Target, a winged helix-turn-helix domain-containing protein from Allisonella: MKTKQEQLYDLLCGDPHISNNEAAELLNISPGCARATKHKLAKKGLIKIVSPQEVEILEPYPETEPAGGTTLLKMEIYAEMVQTYMEDFREQTTFQDRLTVGREIRRVLDHM

Starting binder: SLVDELLDEVVVVLIMAMMDALESGEAPLSHAEYRRAVKKKIKDADKLSPKERKVFDKEVNSLITKTIKIAKILAARKKAKQ

Structure prediction before any mutation:
Amino acid sequence: MKTKQEQLYDLLCGDPHISNNEAAELLNISPGCARATKHKLAKKGLIKIVSPQEVEILEPYPETEPAGGTTLLKMEIYAEMVQTYMEDFREQTTFQDRLTVGREIRRVLDHM
Amino acid sequence: SLVDELLDEVVVVLIMAMMDALESGEAPLSHAEYRRAVKKKIKDADKLSPKERKVFDKEVNSLITKTIKIAKILAARKKAKQ
């Protein structure tokens, strides 16, 4: 279950120009709470507030509950798969062939 | 769909940026640096409808987050082998 802070972060990633009123409506919180939560994200260094209607995403949201060693092993396997595809990617000479390898990498990332 | 096609191109951009950073030995790229690279290279995103653009932006940020996770693992592996 995502906290309101993480839910706001996700909304800002999807729409960096979302207003406090719109975010508040989507999250079922007050506009004041939405504003305060945005400032908490900025204080943590996860976003930069560029203007009242624009943020820049700076850092990924910290994971809330990855499984222990099993999750780390999965991530190591995914990293090795991506590294192998990167070697293939480097050898391609056309954009279309690079795009084909990129699709395989995207499939790996989608499983993460 | 146009969104899916653009996301495949986004992955190409992210992977090239990651490869360059790993090979040069430079500091890992930030989320903002990856996003700037995507914005610079993926101009056809301006053709998306407002609804499609929201989906695209959300997926781009997810892909960047996952790329950063992979980059940290690969950088750590490279350092351990030195």
């Amino acid at each position: 279950m995502k906290t309101k802070q993480e839910q706001l972060y996700d909304l800002l990633c999807g729409d960096p120009h979302i207003s406090n009123n719109e975010a508040a409506e989507l999250l079922n919180i007050s506009p004041g709470c939405a504003r305060a939560t945005k400032h908490k994200l900025a204080k943590k260094g996860l976003i930069k507030i560029v203007s009242p209607q624009e943020v820049e995403i700076l850092e990924p949201y910290p994971e809330t509950e990855p499984a222990g060693g099993t999750t780390l092993l999965k991530m190591e396997i995914y990293a090795e798969m991506v590294q192998t595809y990167m070697e293939d990617f480097r050898e391609q000479t056309t954009f279309q062939d690079r795009l084909t390898v990129g699709r395989e990498i995207r499939r790996v990332l989608d499983h993460m | 769909s146009l969104v899916d096609e653009l996301l495949d191109e986004v992955v190409v951009v992210l992977i090239m940026a990651m490869m360059d950073a790993l090979e040069s030995g430079e500091a890992p790229l930030s989320h903002a640096e990856y996003r700037r690279a995507v914005k610079k290279k993926i101009k056809d995103a301006d053709k998306l409808s407002p609804k499609e653009r929201k989906v695209f932006d959300k997926e781009v940020n997810s892909l960047i987050t996952k790329t950063i996770k992979i980059a940290k693992i690969l950088a750590a592996r490279k350092k351990a082998k030195q």

All structures and binding outcomes here are computed predictions, with no measurement behind them.

## Mutant 1: L7A+L22F+L74K

Binder L7 rests on target R106 and L22 grazes target M86, both from helix 1, while L74 in helix 4 lies against target A79 and Q83. Introduced into the starting baseline, L7A+L22F+L74K produces a predicted loss in binding. A7 still reaches R106, F22 finds no lasting partner, and K74 hydrogen-bonds to Q83 but leaves A79. Reduced hydrophobic packing may be responsible, though no single mutation can be blamed.

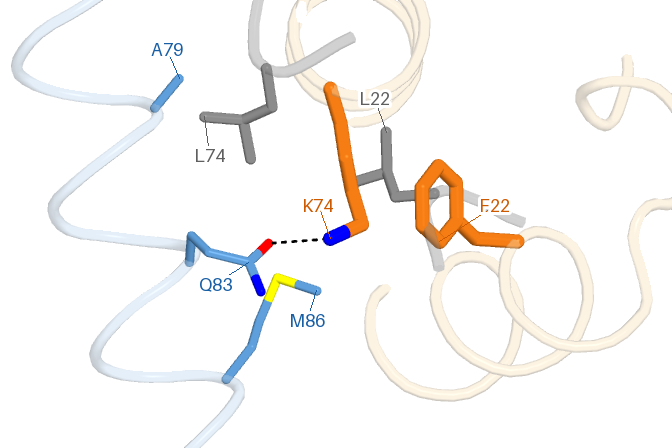
L74K and L22F near target A79, Q83 and M86, with old side chains gray, new ones orange and target residues blue. Only one of the repeated predictions is pictured each time, with dashes for its possible hydrogen bonds; some don't hold up in repeat predictions, and the text doesn't count them.

## Mutant 2: I15V+L29N+K54L

Binder I15 in helix 1 touches target I105, while loop residue L29 and helix 4 residue K54 make no steady contact. Against the baseline, I15V+L29N+K54L is predicted to make a better binder. V15 meets both target F89 and I105, L54 picks up target L11, and N29 stays clear. The smaller valine may fit this hydrophobic patch better, but its contribution is not isolated. All three mutations enter the baseline.

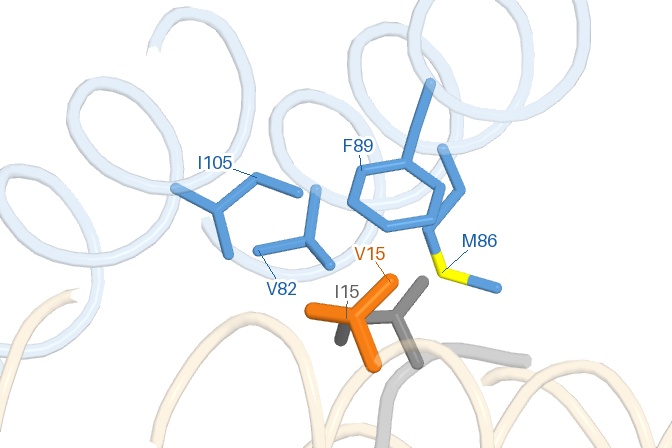
I15V with target V82, M86, F89 and I105.

## Mutant 3: N61H+R77D

In binder helix 4, N61 hydrogen-bonds to target D10 and touches target C13, while R77 forms a salt bridge and a backbone hydrogen bond with target E76. The model gives impaired binding for N61H+R77D. H61 keeps only C13, and D77 puts a negative charge beside E76. That repulsion and the missing polar bonds are plausible causes.

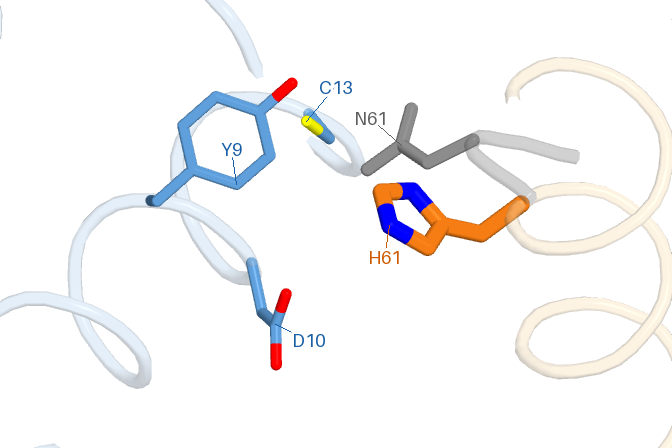
N61H with target Y9, D10 and C13.

## Mutant 4: V11I+E23R+R35E

Binder V11 in helix 1 sits against target G102, I105 and R106, and E23 pairs with target R90. R35 in helix 2 hydrogen-bonds to the backbone of target C13. The computed verdict on V11I+E23R+R35E is essentially unchanged binding. I11 keeps all of valine's partners, while R23 and E35 lose theirs. Those polar links look dispensable, unless gains elsewhere mask their loss. The baseline stays.

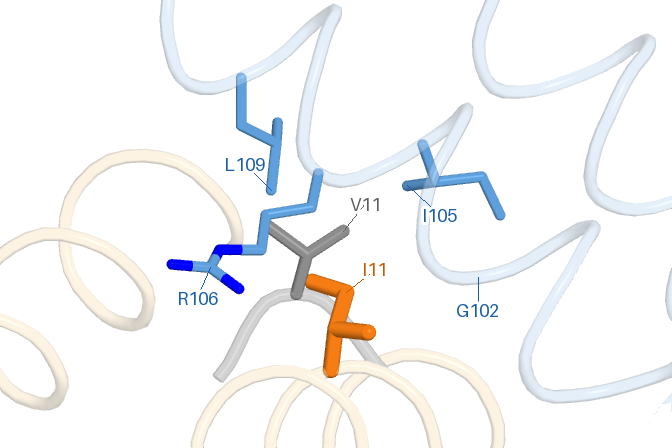
V11I with target G102, I105, R106 and L109.

## Mutant 5: V12Y

Binder V12, in helix 1, nestles against target F89 and L99. Should the binder carry V12Y, its affinity is expected to fall. Y12 reaches target M86, R98, V101 and the R90 backbone instead, while binder D8 loses its salt bridge to target R103 and binder V15 leaves F89. The ring probably needs more room than the site offers, disturbing its neighbours.

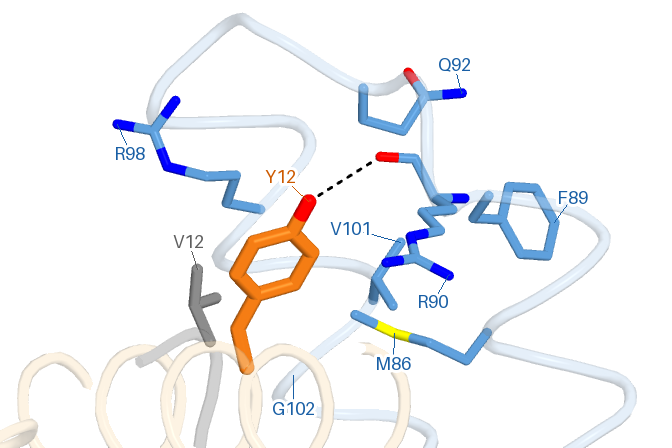
V12Y with target M86, F89, R90, R98 and V101.

## Mutant 6: V60A

Binder V60, in helix 4, has no steady target contact. Added to the baseline, V60A produces a modelled gain in binding. A60 makes no contact either, though binder H31 regains a contact with target I57. Alanine favors helices and may ease packing within the binder, but the contacts do not establish a cause. V60A is carried forward.

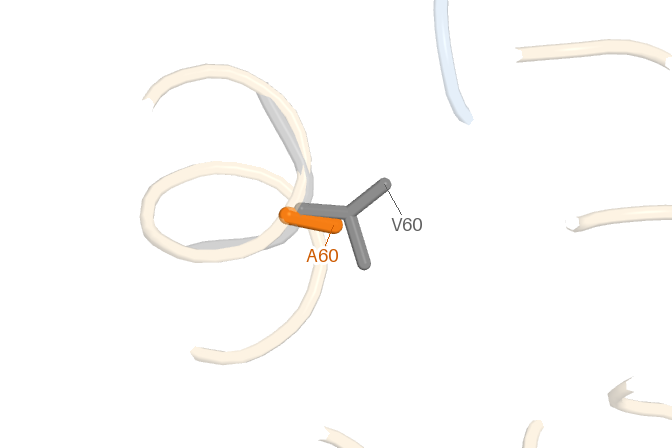
V60A, with no target residue close enough to draw.

## Mutant 7: E59R

Binder E59, also in helix 4, has no lasting partner on the target. Against the baseline, E59R is predicted to leave a poorer binder. R59 forms a salt bridge with target D110 but also approaches target R106. Repulsion between the arginines may outweigh the new pair.

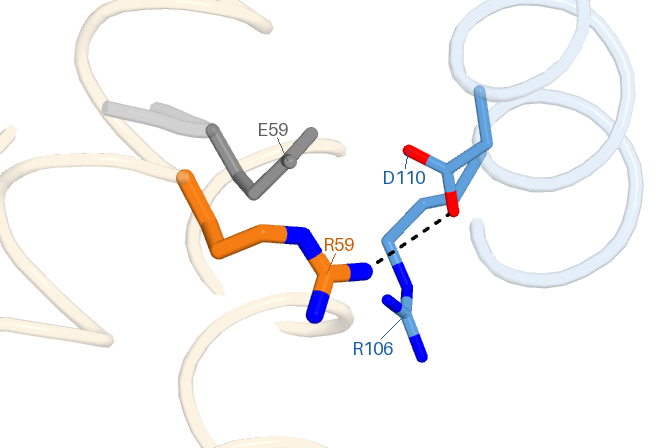
E59R with target R106 and D110.

## Mutant 8: L63S+T67E+I73A

Along binder helix 4, L63 leans on target L109, T67 brushes it, and I73 covers target M75 and A79. Modelling L63S+T67E+I73A gives severely impaired binding. No reliable arrangement of the complex emerges, so new contacts are unknown. Shrinking two hydrophobic side chains while adding a charge near L109 plausibly undermines this helix's grip.

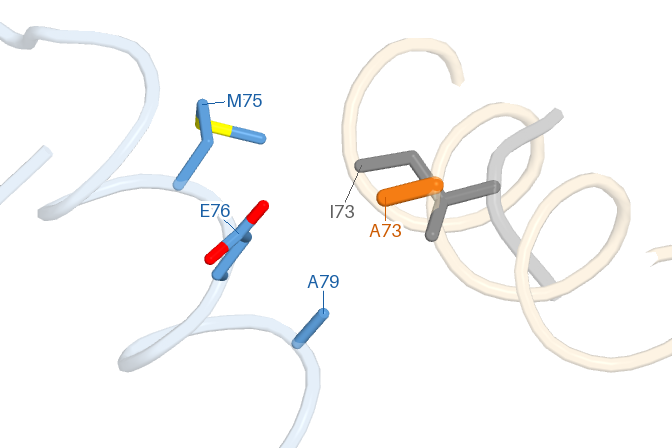
I73A with target M75, E76 and A79.

## Mutant 9: L54R

Binder L54, in helix 4, touches target L11. The predicted verdict on L54R is about the same binding. R54 holds no steady contact, so the leucine pairing appears to add little and probably does not explain the gain in mutant 2. The baseline keeps L54.

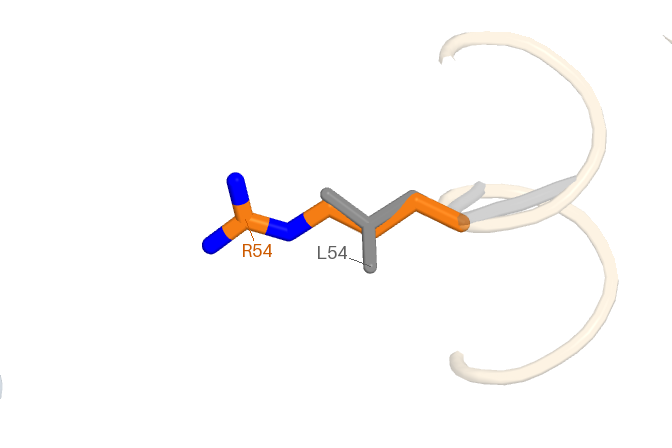
L54R, with the old binder laid onto the new pose and no target residue close enough to draw.

## Mutant 10: L7F+L54S+K58Q

Binder L7 contacts target R106, while in helix 4 L54 meets target L11 and K58 meets target K2. With L7F+L54S+K58Q, affinity is expected to drop. F7 stays on R106, S54 moves to target L26, and Q58 engages the K2 backbone and target D10. Binder E9 loses target F95, and binder E59 comes near the like-charged target D110. Since position 54 tolerates arginine, the other mutations are likelier causes.

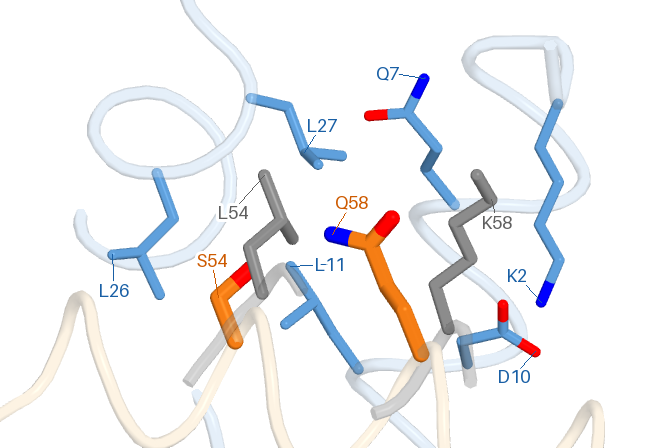
K58Q and L54S with target K2, D10, L11 and L26.

## Mutant 11: L7W+E23S+K39R

Binder L7 lies on target R106, E23 pairs with target R90, and K39 in helix 2 skims target G14, D15 and P16. In the baseline, L7W+E23S+K39R produces a large predicted loss in binding. S23 loses its partner and R39 only brushes P16. W7 still touches R106, but binder D4 and D8 both lose their salt bridges to it. Mutant 4 tolerates losing the R90 pair, so crowding by tryptophan is the stronger suspect.

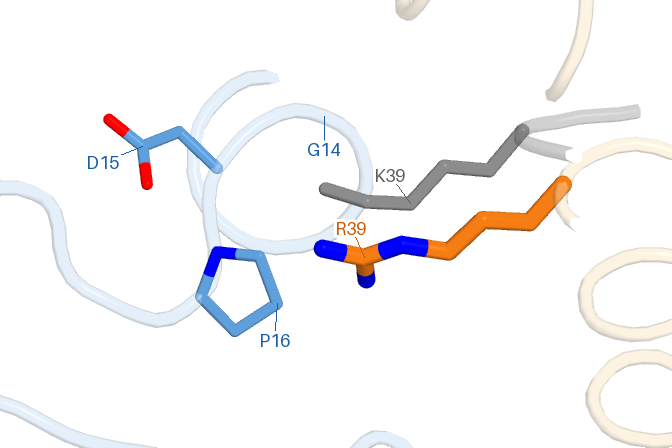
K39R with target G14, D15 and P16.

## Mutant 12: L7D+R35L+I73H

Binder L7 touches target R106, R35 contacts target C13 and I57, and I73 rests on target M75 and A79. Against the baseline, L7D+R35L+I73H is predicted to make a far poorer binder. The model cannot place it with confidence. Polar replacements at 7 and 73 may weaken helices 1 and 4 together, although their effects cannot be separated from R35L.

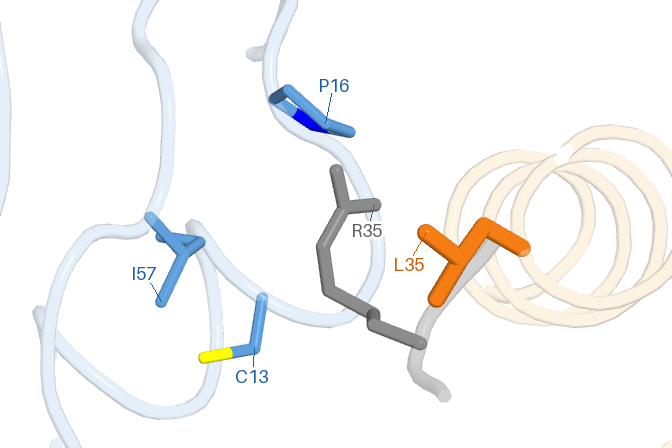
R35L, laid onto the earlier design's pose, with target C13, P16 and I57.

## Mutant 13: E9L+R35Y+D57N

Binder E9 in helix 1 lies against target F95, R35 holds target C13 and I57, and D57 in helix 4 grazes target D10, L11 and G14. The model returns strongly impaired binding for E9L+R35Y+D57N. The binder shifts position, leaving L9 just within reach of target L99, and Y35 and N57 without steady partners. The contacts do not reveal which mutation drives the move.

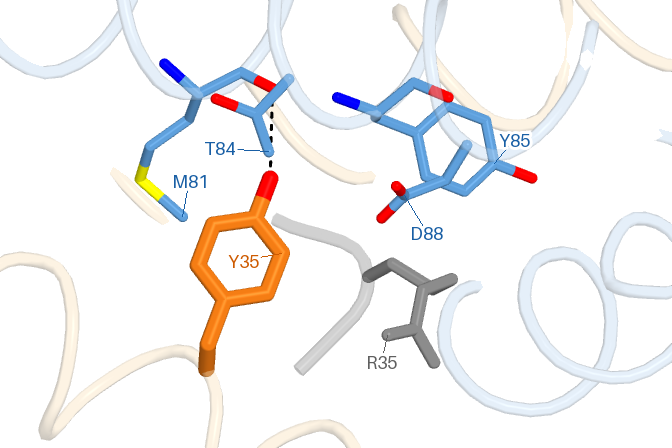
R35Y, with the old binder laid onto the new pose, and target M81, T84, Y85 and D88.

## Mutant 14: M16E+E23D

In binder helix 1, M16 touches target F89 and E23 pairs with target R90. The computed verdict on M16E+E23D is improved binding. E16 keeps F89 and adds a salt bridge to target R98, while D23 preserves the R90 pair. Glutamate can lay its methylenes against a ring while presenting a charge, a likely benefit here, though neither mutation is tested alone. Both join the baseline.

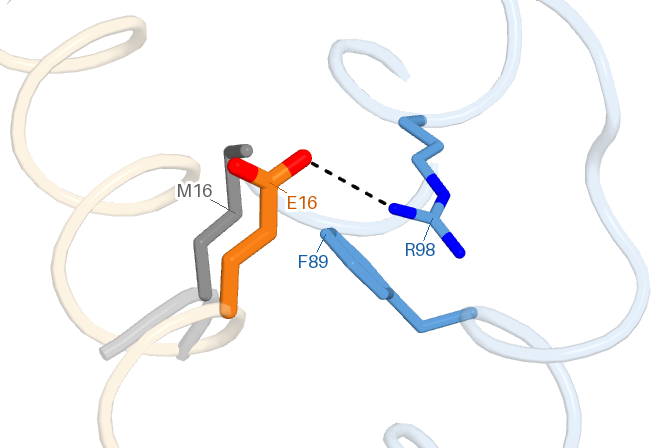
M16E with target F89 and R98.

## Mutant 15: V11Y

Binder V11 fits against target G102, I105 and R106. Should the binder carry V11Y, its predicted affinity falls sharply. No trustworthy complex results. With no side chain at G102, the target helix can approach closely, apparently leaving space for valine or isoleucine but not for tyrosine.

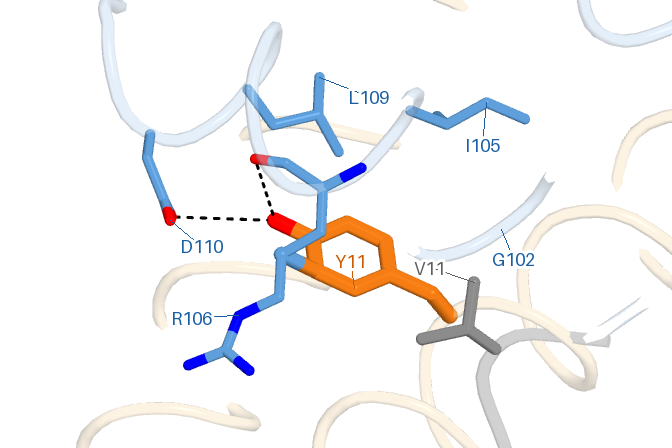
V11Y with target G102, I105, R106 and L109.

## Mutant 16: D8N+E16D+L22K

In binder helix 1, D8 forms salt bridges with target R103 and R106, E16 engages target F89 and R98, and L22 skims target M86. Introducing D8N+E16D+L22K produces a large modelled loss in binding. N8 touches R103 and hydrogen-bonds to R106 but loses both salt bridges. D16 keeps its partners, K22 grazes target Q83, and binder R77 loses its hydrogen bond to Q83. Neutralizing position 8 is the likeliest cause, though it is not isolated.

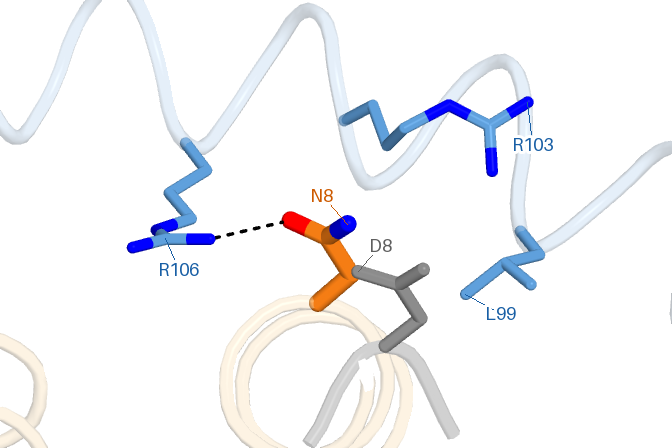
D8N with target L99, R103 and R106.

## Mutant 17: D4G

Binder D4, early in helix 1, holds target R106 through a salt bridge and a backbone hydrogen bond. Against the baseline, D4G is predicted to leave binding roughly unchanged. G4 retains only the backbone bond, so the salt bridge seems expendable, perhaps because binder D8 also pairs with R106. D4 stays.

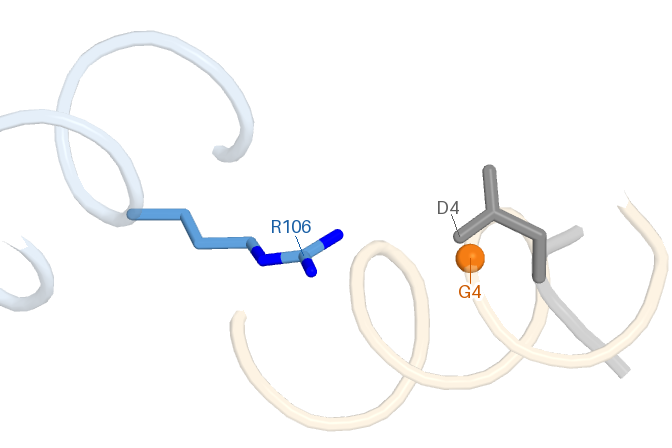
D4G with target R106.

## Mutant 18: D57Q

Binder D57, in helix 4, now rests against target G14. The model gives essentially unaltered binding for D57Q. Q57 makes the same contact, which apparently needs no charge. The mutation is not carried forward.

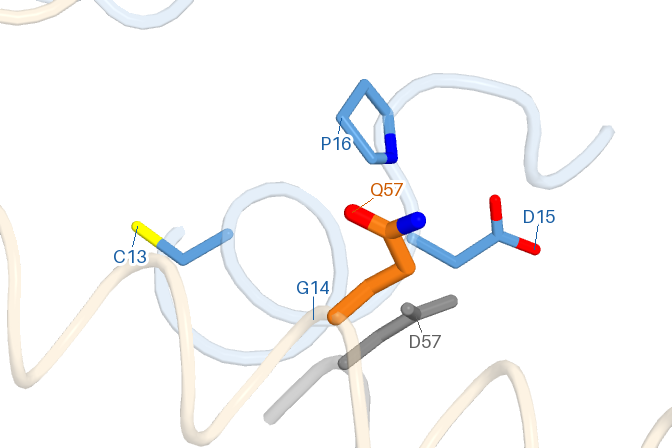
D57Q with target C13, G14, D15 and P16.

## Final design

The best design is mutant 14, carrying I15V+M16E+E23D+L29N+K54L+V60A. It has a confidently modelled interface and is predicted to bind far better than the start.

Final binder: SLVDELLDEVVVVLVEAMMDALDSGEAPNSHAEYRRAVKKKIKDADKLSPKERLVFDKEANSLITKTIKIAKILAARKKAKQ

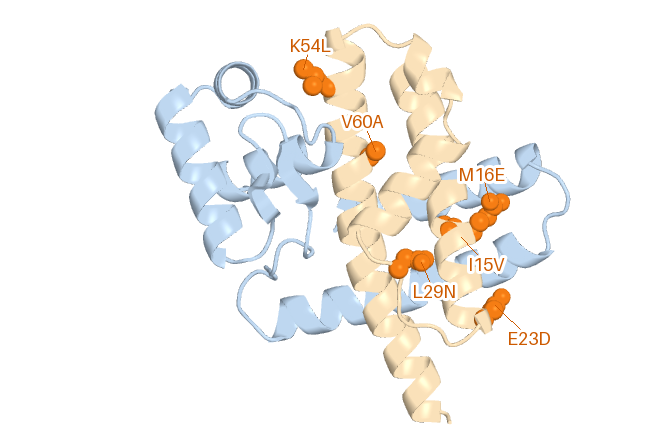
The final complex, with the target pale blue, the binder pale orange and side chains that differ from the start as orange spheres.

## What the target wants

The predictions favor a binder that grips with helices 1 and 4. On helix 1, they favor compact hydrophobic residues at 11, 12 and 15, facing target F89, L99, G102 and I105, and leucine at 7 against target R106. Acids at binder 8 and 16 suit target R103, R106 and R98, whereas the salt bridges from binder 4 and 23 appear optional.

On helix 4, the favored design keeps hydrophobic L63, I70, I73 and L74 against the target surface that includes M75, A79, V82 and L109. It also has arginine at 77 for target E76 and E80, and alanine at 60. Binder positions 54 and 57 tolerate some change.

The predictions argue against tyrosine at binder 11 or 12 and arginine at 59. On weaker evidence from combined mutations, they also disfavor replacing binder L7, neutralizing D8, reversing the charge at 77, or making the hydrophobic face of helix 4 smaller or more polar.